Antibody variants against a bacterial MoaF-like protein

The target is a bacterial MoaF-like domain-containing protein: MSNTIEIIGKKFHANFADFAFELSFESETQLTWKALTNEEFGAFETVSITKTEIRPNVYMIYWKEKSGTTVTHLEDFENGIVYTNITDPDNNFTNLKGTLKQL

The starting antibody Fv has a heavy chain (HC) and a light chain (LC), each numbered sequentially: VH: EVQLVQSGAEVKKPGASVKVSCKASGYNFESSLMHWVRQAPGQGLEWIGGIVAEFDSTVYRRKFQGRVTMTADTSTSTVYMELSSLRSEDTAVYYCARLGDLWYFDVWGQGTLVTVSS VL: DVQVTQSPSSLSASVGDRVTITCRSSQSLDDDNNNKLLSWYLHKPGKAPQLLIYEVSKRASGVPDRFSGSGSGTDFTLTISSLQPEDFATYYCMQFEVGSATFGQGTKVEIK

Predicted complex (target, then binder):
Amino acid sequence: MSNTIEIIGKKFHANFADFAFELSFESETQLTWKALTNEEFGAFETVSITKTEIRPNVYMIYWKEKSGTTVTHLEDFENGIVYTNITDPDNNFTNLKGTLKQL
Amino acid sequence: EVQLVQSGAEVKKPGASVKVSCKASGYNFESSLMHWVRQAPGQGLEWIGGIVAEFDSTVYRRKFQGRVTMTADTSTSTVYMELSSLRSEDTAVYYCARLGDLWYFDVWGQGTLVTVSS
Amino acid sequence: DVQVTQSPSSLSASVGDRVTITCRSSQSLDDDNNNKLLSWYLHKPGKAPQLLIYEVSKRASGVPDRFSGSGSGTDFTLTISSLQPEDFATYYCMQFEVGSATFGQGTKVEIK
């Protein structure tokens, strides 16, 4: 099987309907996200990530942000699907399903 | 070559609406971010807002919230900006501009003059 | 809101002069992420604006090397090392912040 999708050095749009992000996978351990829409437009952060392979081309990717916000993505690059769990420092919990598209 | 071509000049009365188009060519329109900037006579550049063409998802400067609507038609590679409830101070040249990979405007349309006069 | 202030508002200079334009942001751009948000544009009447400098100091494609950018924190500079006749224009810096993009008020450069 030689169908591994390369993500390092690539950029993706993650679209969750209400908001959208650009995800840049800088390395195996670094991701830069950029908010593309709404009042969050222009926000970005380079975060240290852990990437765990669930199955070929499907990863659990998670990180903590400077604010204390924690984020877990399940990223299915094979089918172009992403799930996000976001908990902010005030314990507001967001769970959404979205799409992934390589740029 | 990447190009942004805008619709022609418009003359409007106060209270009317205007819809300006911006047609893109030479790059992958669906993954692009298109923003709008205007310049009133004797004034500097003013950012209005933008759209993620693929999702029809937008951001607007608070000043324009409620008066501006941006849409995209991927089948024609065209972005539209509609500004309603026009006032004389909305007289300006309106530019579309592509937002590059880093937060800067790398390609600009030729501009569309909108004149609002009573 | 971030405020972006340019100085001077206008200047006159001769061909061959060194010209310096400054841009001051009301919020610091000290961390590496914020340094990517400042750019410079040239605008002539009747023409579209043109990107000159991005990421504080990187020249856009086709921009002559007489144009350079520098700065950090809240203070940024565009320098034209040897002014040419085609350089008369209004120059704008621009900063993105969360929720908005802000241009400086512009600096008009007139050639004597």

Every structure and binding outcome here is a prediction, with no measured affinity behind it.

The variant HC S31T + LC L37V outperforms the starting design in silico and becomes the parent, the design on which further mutations are made. In CDR-H1, Ser31 only grazes target His13 and Leu103, whereas threonine, with its extra methyl group, rests against both. In CDR-L1, valine keeps the leucine's contact with target Phe44. The closer fit of HC Thr31 is a plausible source of the gain, but neither mutation is tested alone.

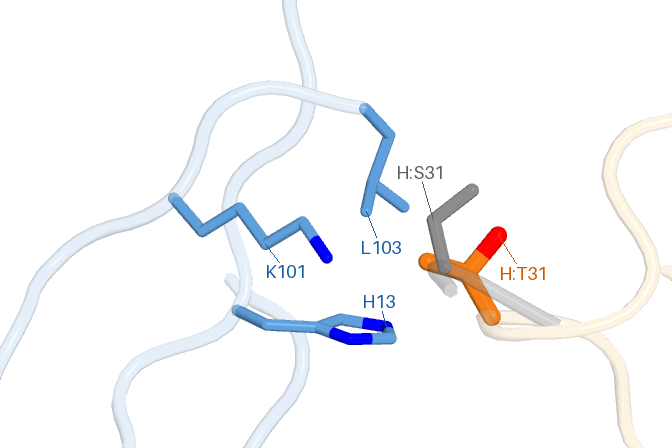
HC S31T beside target His13, Lys101 and Leu103, with the old side chain gray, the new one orange and target residues blue. Throughout, dashed lines are the polar contacts of just the one model drawn; the discussion ignores those that don't recur across predictions.

With HC F55T, predicted binding is reduced. The Phe55 ring in CDR-H2 spreads across target His13, Asn15, Ala20, Leu36 and Thr37, and of these threonine reaches only Asn15. New hydrogen bonds form nearby, but they apparently cannot make up for the lost surface coverage.

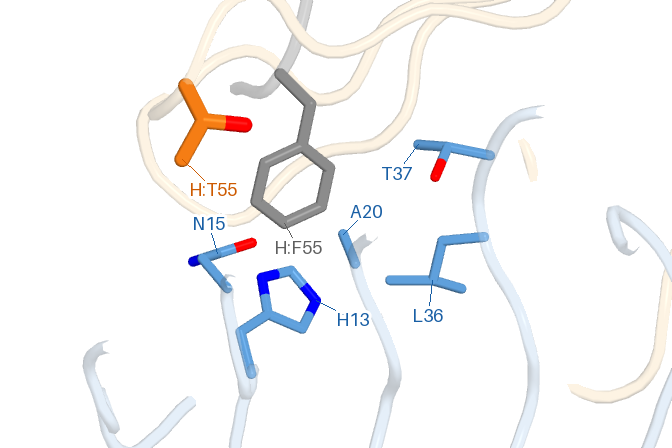
HC F55T with target His13, Asn15, Ala20, Leu36 and Thr37.

HC F55Q ranks far lower than the parent. Glutamine hydrogen-bonds to target Asn15 and lies against Ala20 and Thr37, but gives up His13 and Leu36. Both replacements suggest that this patch prefers a broad, nonpolar ring. Glutamine keeps more of the patch than threonine, so the contacts do not explain its larger drop.

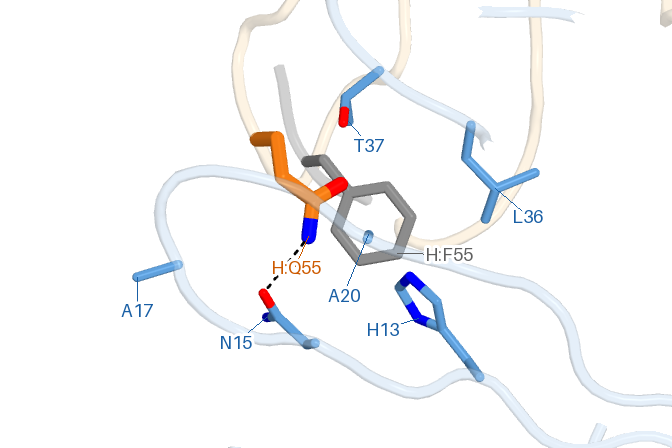
HC F55Q among target His13, Asn15, Ala20, Leu36 and Thr37.

For HC E54W + HC S57N + HC V59L + LC D30W, predicted affinity is much lower. In the parent, HC Glu54 hydrogen-bonds to target His13 and forms a salt bridge with Lys101, while LC Asp30 pairs with target Lys66. HC Trp54 merely leans on that histidine, and LC Trp30 finds no lasting partner. HC Asn57 and Leu59 retain their predecessors' contacts with target Thr37 and Phe41. Losing the charge pairs is a likely cost, though any of the four mutations may contribute.

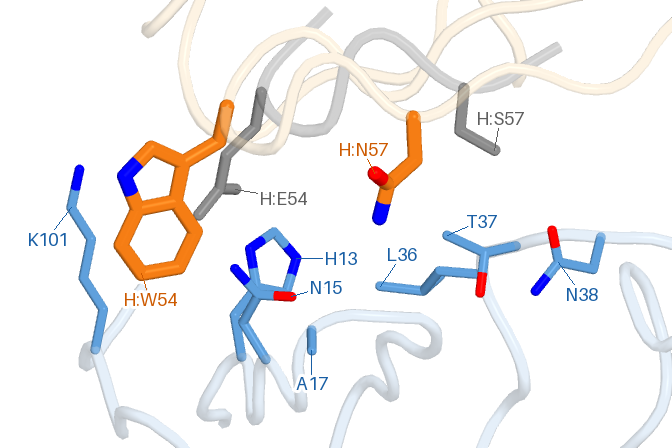
HC E54W + HC S57N near target His13, Asn15, Thr37 and Lys101.

HC S57T + HC L102D + LC D30K + LC F96R underperforms in silico. HC Leu102 in CDR-H3 lies against target Phe44, and LC Phe96 in CDR-L3 against target Phe41 and Gly42. Their charged replacements lose or loosen these contacts, as might be expected on a nonpolar surface. LC Lys30 cannot keep the salt bridge to target Lys66, and HC Thr57 only brushes target Thr37. The penalty cannot be assigned to any one change.

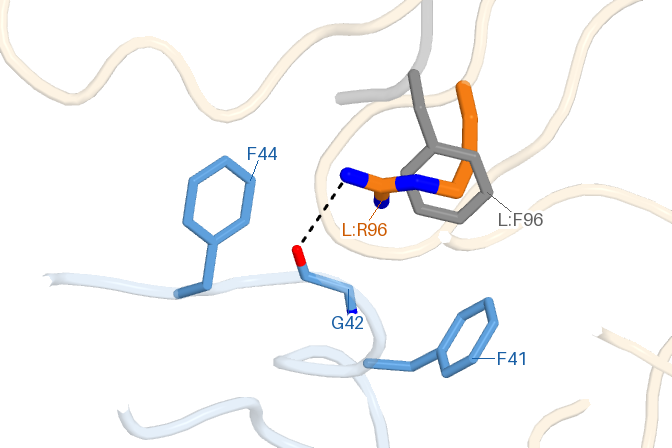
LC F96R with target Phe41, Gly42 and Phe44.

HC W103V is less likely to bind, by the model. Trp103 in CDR-H3 lays its indole across target Lys34, Phe41, Gly42 and Phe44 and hydrogen-bonds to the Gly42 backbone. Valine makes no persistent contact with the target, presumably because it is too short, and its side chain has no hydrogen-bond donor.

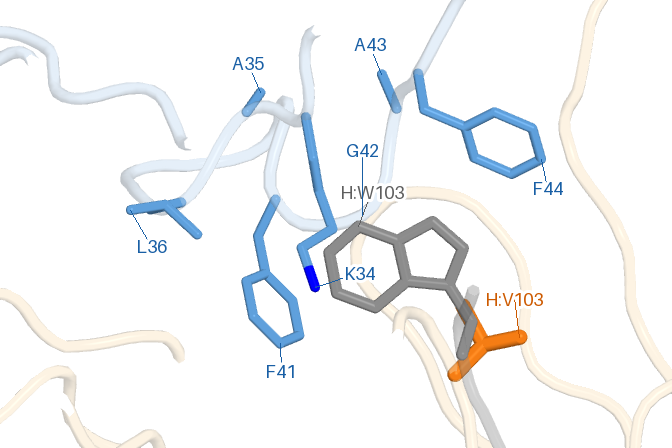
HC W103V beside target Lys34, Phe41, Gly42 and Phe44.

With HC M34L + HC A53I + HC L102H + LC G99N, predicted binding is improved, and all four mutations pass into the new parent. LC Gly99 in CDR-L3 offers only a backbone hydrogen bond to target Phe41. Asparagine keeps that bond, settles against target Glu39 and hydrogen-bonds to its backbone. HC positions 34 and 53 have no stable target contact before or after, while HC His102 leaves target Phe44 and just skims Lys34. Nearby, HC Val52 gains contact with target Leu36 and Phe41. The asparagine is the most visible explanation, but indirect effects on loop shape may also matter.

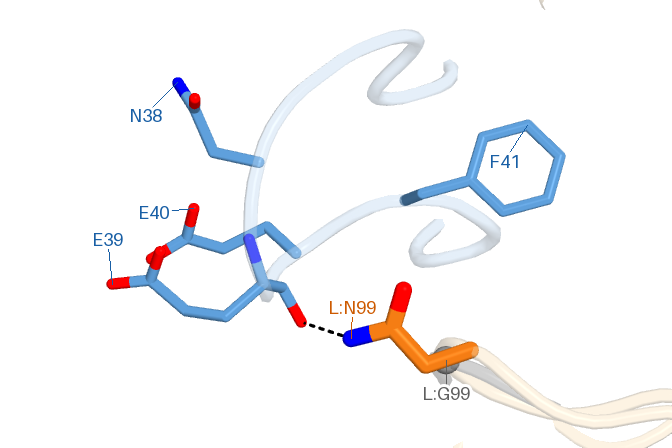
LC G99N with target Asn38, Glu39, Glu40 and Phe41.

HC W103Q falls far below this new parent in the ranking. Glutamine hydrogen-bonds to the backbone of target Gly42 and still touches Gly42 and Phe44, but it misses Lys34 and Phe41. LC Phe96 also loses its contact with target Gly42. Taken with the valine result, this suggests that the site needs the wide face of the indole, for which a hydrogen bond is no substitute.

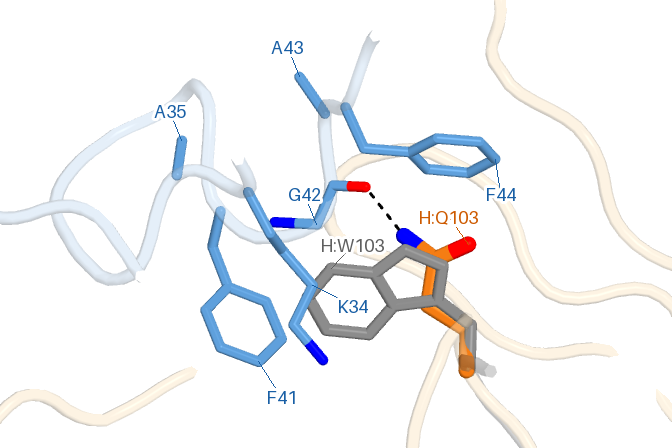
HC W103Q near target Lys34, Phe41, Gly42 and Phe44.

HC E54R + HC S57G + HC W103R + LC N99Y is far less likely to bind, by the model. The complex cannot be placed reliably, so the new contacts are unknown. The mutations reverse the charge facing target Lys101, remove the side chain on target Thr37, and replace both the CDR-H3 indole and the asparagine that holds target Glu39. Disturbing so many sites at once may leave too little to define a binding position.

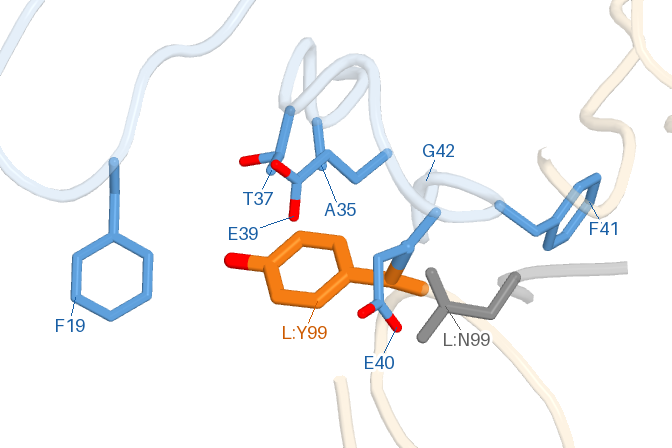
LC N99Y with target Glu39, Glu40, Phe41 and Gly42.

HC V59M gives a much lower predicted affinity. Both side chains at this CDR-H2 position touch target Phe41, but with methionine present, LC Asn99 loses its hydrogen bond and its packing with target Glu39. One reading is that the longer side chain disturbs how this target loop sits between the two chains. A mutation can keep its own contact and still cost another residue its hold.

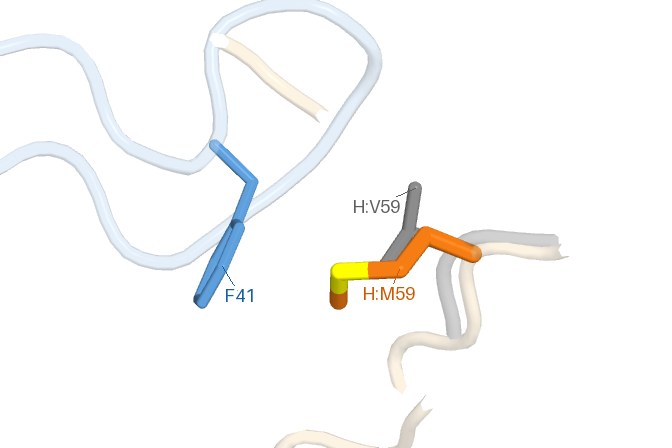
HC V59M beside target Phe41.

HC I53V + HC Y104N + LC D32G + LC K36N leaves predicted binding essentially unchanged, and the parent is kept. Neither HC position engages the target steadily. LC residue 32 only skirts target Lys66 in either form, and LC Asn36 gives up a faint contact with target Phe44. These peripheral positions seem tolerant, even though LC Asn35 loses its hydrogen bond to the target Phe44 backbone. A new contact between HC Leu99 and target Phe41 may offset that loss.

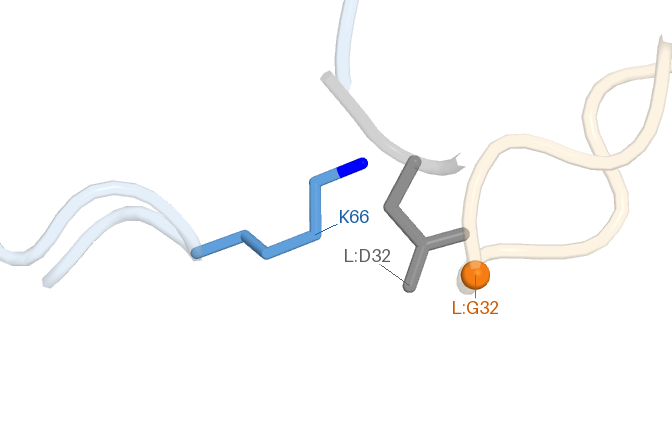
LC D32G near target Lys66.

LC N35P + LC V98A underperforms badly in silico. In the parent, LC Asn35 lies along target Ala43 and Phe44 and hydrogen-bonds to the Phe44 backbone, while LC Val98 covers target Glu40 and Ala43. The variant yields no trustworthy bound structure, so any explanation is tentative. Proline lacks the side-chain amide and may bend CDR-L1, and alanine offers less surface than valine.

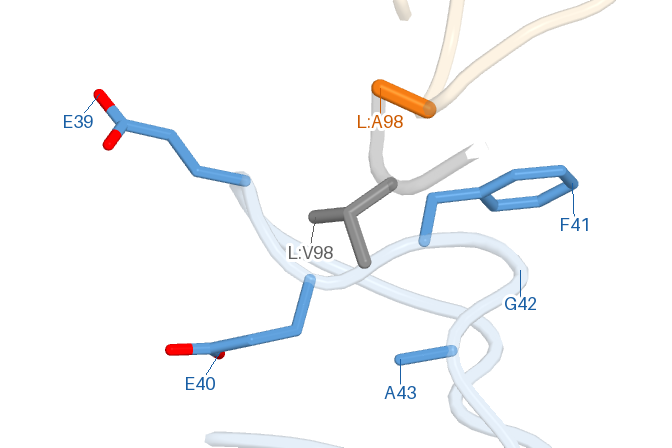
LC V98A with the target stretch from Glu39 to Ala43.

LC V98I ranks about level with the parent and is not adopted. Isoleucine meets target Glu40 and Ala43 just as valine does. There seems to be room for the extra carbon, but nothing new for it to reach.

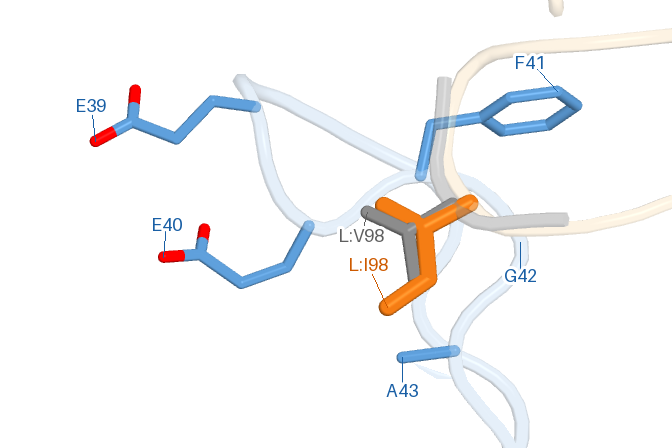
LC V98I alongside target Glu39, Glu40, Phe41, Gly42 and Ala43.

With HC S57T alone, predicted affinity is lower. Ser57 in CDR-H2 sits snugly against target Thr37, whereas threonine makes only glancing contact with Leu36 and Thr37. Its branched side chain may prevent a close approach. The same mutation may therefore account for part of the loss in the earlier combination that included it.

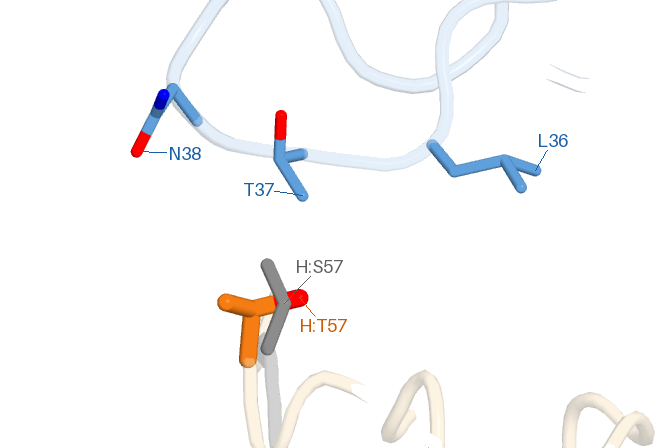
HC S57T near target Leu36, Thr37 and Asn38.

HC H102L ranks higher than the parent and is kept, restoring the starting residue. Where histidine hardly reaches target Lys34, leucine fits against both Lys34 and Phe44. A nonpolar side chain plausibly suits the lysine's hydrocarbon stem and the phenyl ring. Next door, HC Asp101 trades a backbone hydrogen bond to target Lys34 for salt bridges with Lys11 and Lys34. The result implies that the variant that introduced HC His102 owed its gain to its other mutations.

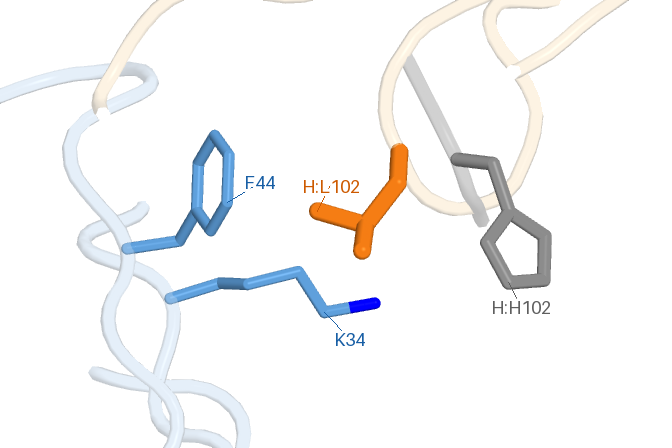
HC H102L with target Lys34 and Phe44.

The best design overall carries HC S31T + HC M34L + HC A53I + LC L37V + LC G99N. It ranks far higher than the start, and its interface is predicted with confidence. Its sequence is: VH: EVQLVQSGAEVKKPGASVKVSCKASGYNFETSLLHWVRQAPGQGLEWIGGIVIEFDSTVYRRKFQGRVTMTADTSTSTVYMELSSLRSEDTAVYYCARLGDLWYFDVWGQGTLVTVSS VL: DVQVTQSPSSLSASVGDRVTITCRSSQSLDDDNNNKVLSWYLHKPGKAPQLLIYEVSKRASGVPDRFSGSGSGTDFTLTISSLQPEDFATYYCMQFEVNSATFGQGTKVEIK

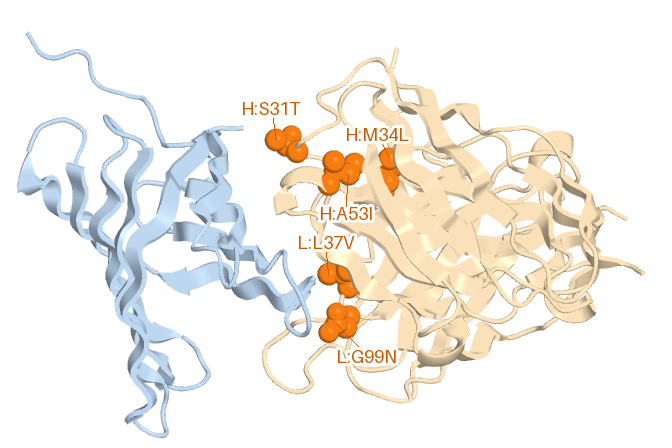
The whole final complex, with the target pale blue, the binder pale orange and the side chains that differ from the start as orange spheres.

The predictions favor a binder that surrounds the target stretch from Glu39 to Phe44 with mostly nonpolar side chains. Target Phe41 is the centerpiece, enclosed by HC Leu33, His35, Val52, Val59 and Leu99 and by LC Phe96. Target Phe44 and Lys34 are best served by a large aromatic at HC 103 and leucine at HC 102, and either valine or isoleucine suits LC 98. Asparagines at LC 35 and 99 add hydrogen bonds to the target backbone.

On the neighboring patch, around target His13 and Thr37, the predictions favor an aromatic ring at HC 55 and a small serine at HC 57. Acidic side chains at HC 54 and 101 pair with the target's lysines.

The clearest things to avoid are smaller or polar replacements for HC Phe55 and Trp103, methionine at HC 59, threonine at HC 57 and histidine at HC 102. Combined mutations also argue, less directly, against removing acids that face target lysines, putting charges against the target's phenylalanines, or pairing proline at LC 35 with alanine at LC 98.